Target, a DUF4783 domain-containing protein from a Flavobacteriales bacterium: MARFLRNDTLATMKKLASIILSLCFALSIGFAQNANETINSAIKLGNYKELSKLFDTKVELTIASKEASYSKAQAELIVKDFFAKDKVTNYQVIHQGKSPDGAQYAIGTLTTSTNSYRTYVLTKDVNGSLRIQQLRFETNE

Starting binder: PPPPPRPLTPKELLILDFAASFARRVRRRLARRAEAGGPDEEEAERIRIERAVALDLFQYLYNNYLQ

Predicted starting complex, target first:
Amino acid sequence: MARFLRNDTLATMKKLASIILSLCFALSIGFAQNANETINSAIKLGNYKELSKLFDTKVELTIASKEASYSKAQAELIVKDFFAKDKVTNYQVIHQGKSPDGAQYAIGTLTTSTNSYRTYVLTKDVNGSLRIQQLRFETNE
Amino acid sequence: PPPPPRPLTPKELLILDFAASFARRVRRRLARRAEAGGPDEEEAERIRIERAVALDLFQYLYNNYLQ
């Protein structure tokens, strides 16, 4: 028993435990950062299903000039209809910043086969998950 | 005399346009709120957030343009 756990072995086991803890920490950081990329990818692909998974229970949605607060389920249908009517050809975030109460915003541009939009996405961490609070696709006027 | 300021980059012009757009939106919301006369907590929250975003965009431009 004692010869199985020499000082070299104990030092190696401590080193391995440290590496495992570091990997778990790195994976946690990676998961948090992927939520923003998930939003961007969903918009780029017109993937209303993936985008709506990140909606909060209520979301303020603006498409062109119509603005209202919707349930997550209602907002999903509206975004589904929007992406179905017009194919996304490009989506680019031009700037991100902070807003009150720990929220984050991203402004950018969305180009479809027929139109060009200014975009605005407001997100907030809700119980450890990044959730969309506001989403706007407005025409350039 | 000091040299003329550099022109804004295309990205900076777009950010300025967003900031101005948010500021105009806040002004319209305040006008509607005054005409409506009643309290609206959702509208007050929209005004608060949009004003904060506009200020953040203007601050970013100030820090990057006037440096």

All structures and binding effects described here are computed, not measured.

## Variant 1: K11R/Y65L

In the binder's first helix, Lys11 hydrogen-bonds to the backbone of target Ile94, while Tyr65, in its second helix, makes no lasting contact. Predicted affinity goes up, and both swaps are carried forward. Arg11 keeps the same bond and Leu65 stays off the target, so the contacts do not explain the gain.

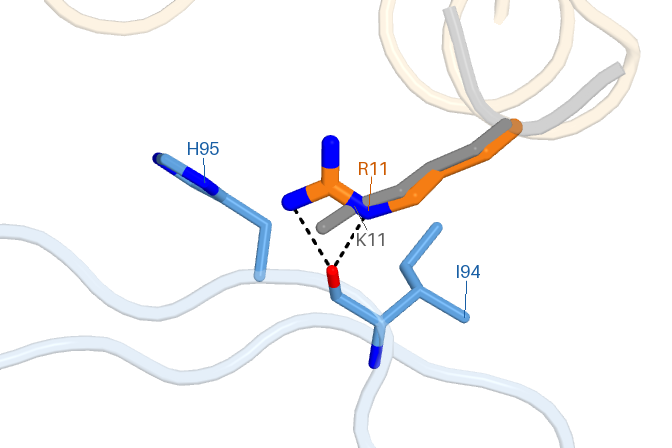
K11R beside target Ile94 and His95, with the old side chain gray, the new one orange and target residues blue. In every panel, a dashed line is a polar contact in that particular model; a bond that most other predictions lack is treated as absent in the text.

## Variant 2: R25Q/L57V

Binder Arg25 (first helix) forms salt bridges with target Glu67 and Glu138. Binder Leu57 (second helix) rests against target His95, Tyr105 and Ile107. Against the best design so far, the prediction is strongly unfavorable. Gln25 hydrogen-bonds to target Arg136 but forms neither bridge, and Val57 reaches only Tyr105. Lost charge pairing and thinner packing may both contribute.

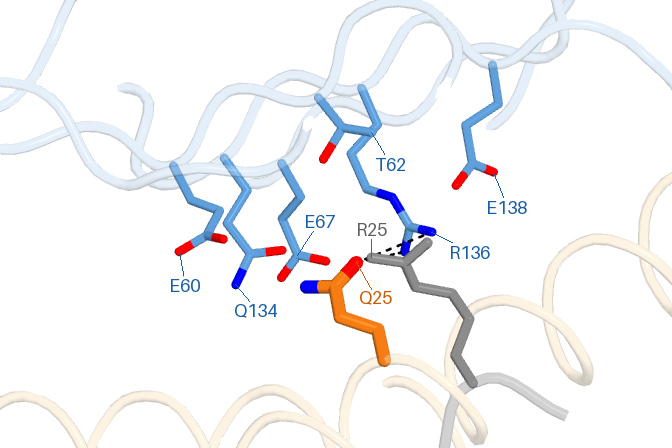
R25Q near target Glu67, Arg136 and Glu138.

## Variant 3: L14E/E45Y

Binder Leu14 touches target Ile94, and binder Glu45 lies near the target's similarly charged Asp101. The modelled hold is neither tighter nor looser, so the swaps are not kept. Glu14 still meets Ile94, and Tyr45 hydrogen-bonds to target Gln133. Either both swaps are tolerated or their effects cancel.

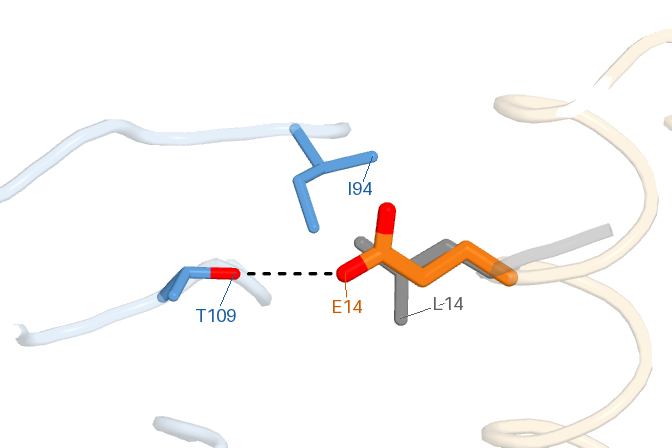
L14E beside target Ile94 and Thr109.

## Variant 4: L14F/R46Q

The binder's Leu14 leans on target Ile94, and its Arg46 pairs with target Glu60. Predicted affinity goes down. Phe14 spreads onto target Ile107, Gly108, Thr109 and Arg118, while Gln46 trades the salt bridge for a hydrogen bond to target Gln134. The lost charge may outweigh the extra packing.

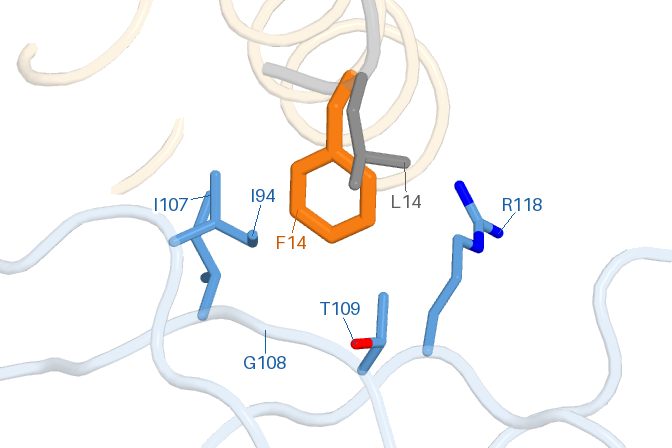
L14F with target Ile94, Ile107, Gly108, Thr109 and Arg118.

## Variant 5: R25E/R46K

Both binder arginines face target acids: Arg25 meets Glu67 and Glu138, and Arg46 meets Glu60. The computed effect on binding is unfavorable. Lys46 preserves its salt bridge, but Glu25 loses its own and sets a negative charge beside Glu67, making the charge reversal the likelier cause.

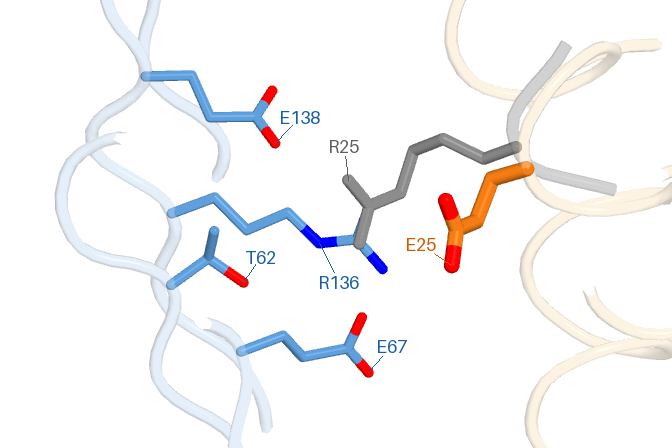
R25E near target Glu67, Arg136 and Glu138.

## Variant 6: F18M/E50R

Binder Phe18 (first helix) nestles among target Ile94, Ile107 and Arg118, and binder Glu50 (second helix) pairs with target Arg136. The predicted hold is far looser. The binder cannot be placed reliably, so its new contacts are unknown, though repulsion between Arg50 and Arg136 is plausible.

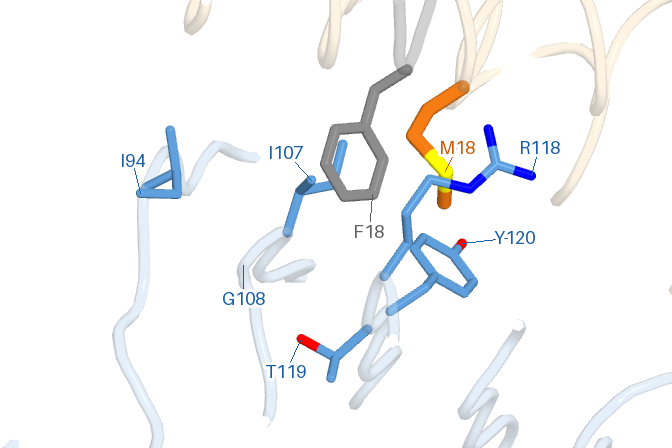
F18M with target Ile94, Ile107 and Arg118.

## Variant 7: F18Y/S21T

Binder Phe18 contacts target Ile94, Ile107 and Arg118, and Ser21, a helical turn away, grazes that arginine. Predicted affinity falls. Tyr18 leaves Ile94 and hydrogen-bonds to the target backbone at Gly108 and Thr119, while Thr21 bonds to Arg118. The new bonds may not repay the cost of fitting larger side chains and stripping water from polar groups.

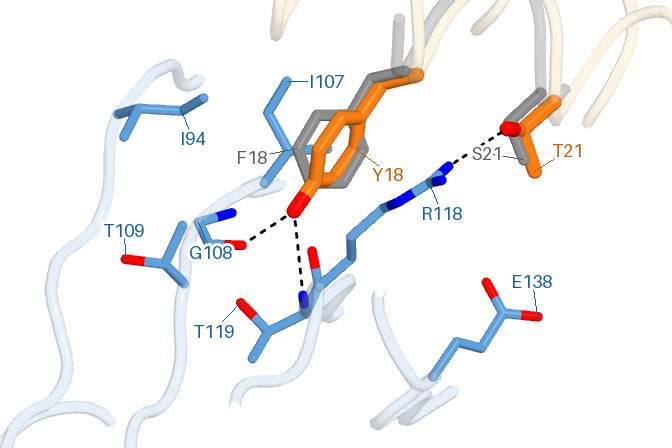
F18Y/S21T among target Ile107, Gly108, Arg118 and Thr119.

## Variant 8: P4S/E41P

Neither Pro4, in the binder's opening loop, nor Glu41, in its second helix, steadily touches the target. The prediction for binding is neutral, and the best design so far stays. The new residues also lie off the interface, which probably explains why little changes.

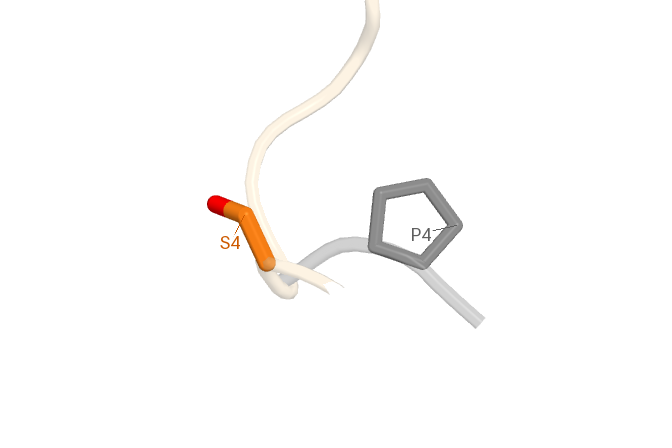
P4S, with no target residue near enough to draw.

## Variant 9: F22L/R48A

Binder Phe22 lies against target Tyr120, while binder Arg48 touches target Pro100 and pairs with Asp101. The modelled hold loosens. Neither replacement keeps a steady contact, and the salt bridges from binder Arg25 to target Glu138 and binder Arg29 to target Glu67 disappear. New bridges form elsewhere but apparently do not compensate.

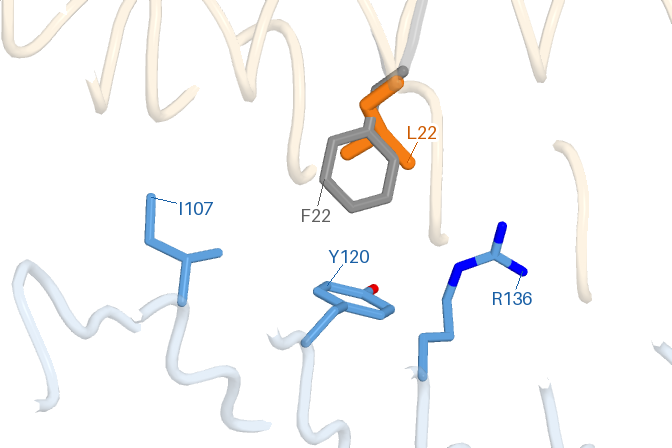
F22L near target Ile107, Tyr120 and Arg136.

## Variant 10: F18Y/S21A

The swaps again replace binder Phe18, which sits on target Ile94, Ile107 and Arg118, and binder Ser21, at the edge of Arg118. Predicted affinity drops. Tyr18 repeats its backbone bonds, and Ala21 only brushes Arg118. Tyrosine may fit poorly, but both tyrosine variants also remove Ser21, so the causes cannot be separated.

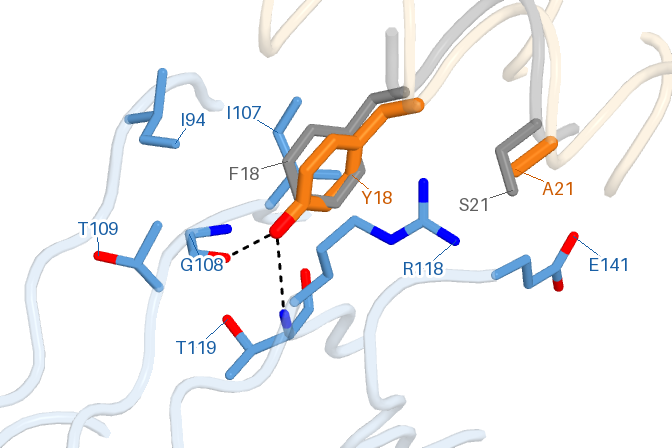
F18Y/S21A among target Ile107, Gly108, Arg118 and Thr119.

## Variant 11: F18V/E45Q

The binder's Phe18 ring covers target Ile94, Ile107 and Arg118, and its Glu45 neighbors target Asp101. The computed verdict is strongly unfavorable. Val18 no longer reaches Ile94, and Gln45 hardly meets the target. Binder Arg48 also loses Asp101, and binder Leu57 loses target His95. Valine, short and poorly suited to helices, may unsettle the wider interface.

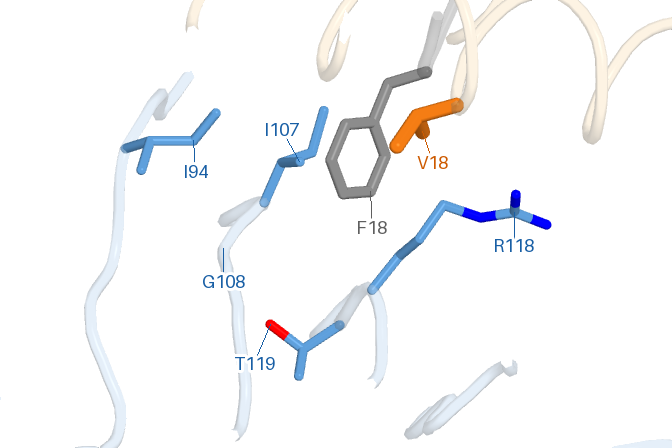
F18V with target Ile94, Ile107 and Arg118.

## Variant 12: R11N/D56L

Binder Arg11 hydrogen-bonds to the backbone of target Ile94, and binder Asp56 to target Tyr105. The hold is predicted to be looser. Asn11 merely rests on Ile94, and Leu56 lies against target Ser99. Each trades a hydrogen bond for simple packing, and either loss could matter.

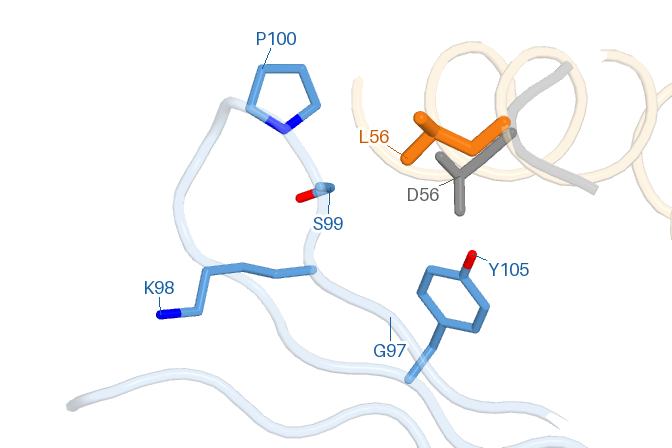
D56L near target Ser99, Pro100 and Tyr105.

## Variant 13: F22I/E50K

Binder Phe22 meets target Tyr120, and binder Glu50 pairs with target Arg136 close to Glu60. Predicted affinity falls sharply. The binder shifts, and Ile22 scarcely reaches Tyr120. Lys50 pairs with Glu60 but sits near the positive Arg136, while binder Arg46 loses its own bridge to Glu60. As in variant 6, a positive residue at position 50 may upset the charge network, though lost ring packing could also count.

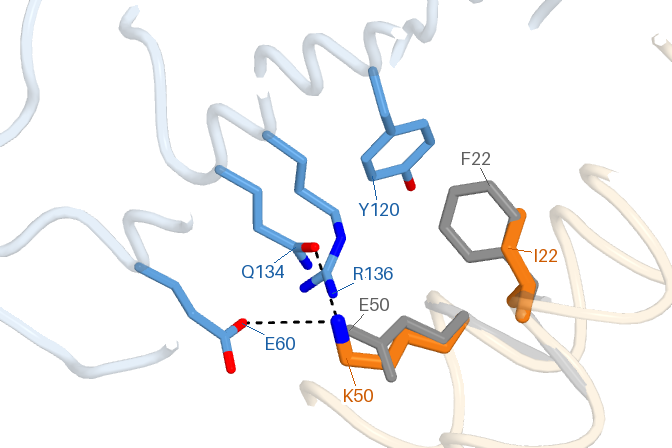
F22I/E50K with target Glu60, Tyr120, Gln134 and Arg136, the old binder laid onto the new pose.

## Variant 14: R25Y/R46P

Binder Arg25 and Arg46 together engage target Glu67, Glu138 and Glu60. The predicted effect on binding is strongly unfavorable. No dependable arrangement emerges from which to read contacts. Both swaps remove positive charge, and proline probably disrupts the second helix as well.

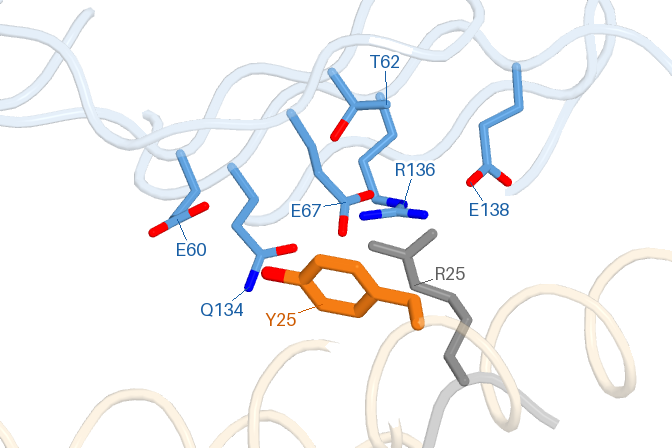
R25Y near target Glu67, Arg136 and Glu138.

## Variant 15: R48G/L57S

Binder Arg48 engages target Pro100 and Asp101, and binder Leu57 covers target His95, Tyr105 and Ile107. The computed hold is much looser. The binder's placement is too uncertain to assign contacts. Glycine may weaken the helix, and small, polar serine is unlikely to replace leucine's hydrophobic packing.

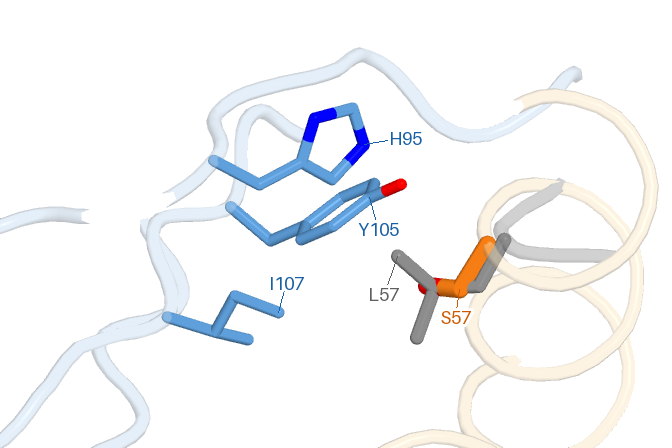
L57S with target His95, Tyr105 and Ile107.

## Variant 16: P4S/F18H

Binder Pro4 lies off the interface, while binder Phe18 touches target Ile94, Ile107 and Arg118. Predicted affinity rises, and both swaps are kept. His18 fits against target Ile107, Gly108 and Arg118 and hydrogen-bonds to the backbone of Gly108 and Thr119. Binder Ser21 now bonds to Arg118.

Ser4 makes no steady contact and was part of a neutral variant, so F18H is the likelier cause, though it is never tested alone. Tyrosine made the same backbone bonds, which suggests that histidine's smaller ring, or keeping Ser21, makes the difference.

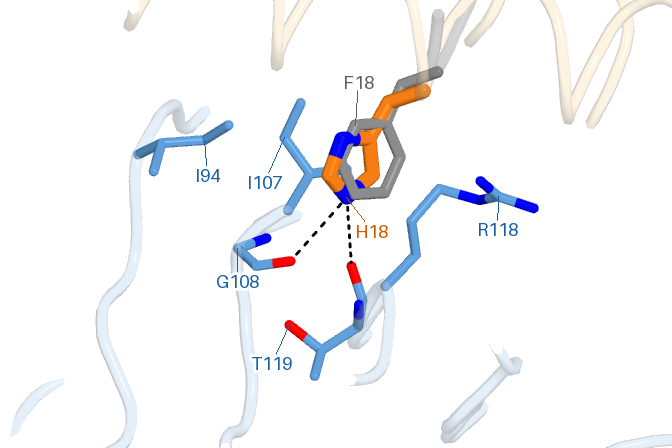
F18H among target Ile94, Ile107, Gly108, Arg118 and Thr119.

## What this target wants

The best design overall carries P4S/K11R/F18H/Y65L: PPPSPRPLTPRELLILDHAASFARRVRRRLARRAEAGGPDEEEAERIRIERAVALDLFQYLYNNLLQ

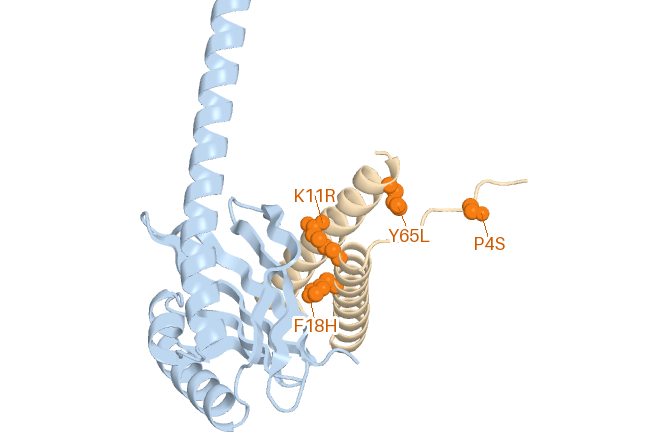
The final complex, with the target pale blue, the binder pale orange and the side chains of P4S/K11R/F18H/Y65L as orange spheres.

Because the swaps come in pairs, preferences at single positions are inferences. On the binder's first helix, the predictions favor a compact, hydrogen-bonding ring at position 18, accompanied by Ser21. They also favor an aromatic residue at 22 against target Tyr120, and a long hydrogen-bond donor at 11 that reaches the target backbone. On the second helix, they favor leucine-sized hydrophobic bulk at 57 and an acceptor at 56 for target Tyr105.

The predictions also reward matched charges: positive side chains at binder positions 25, 46 and 48 for the target's acids, and a negative one at 50 for target Arg136. They disfavor removing or reversing those charges, shrinking binder residues 18, 22 or 57 to smaller side chains without a ring, and placing proline or glycine in the contacting stretch of the second helix.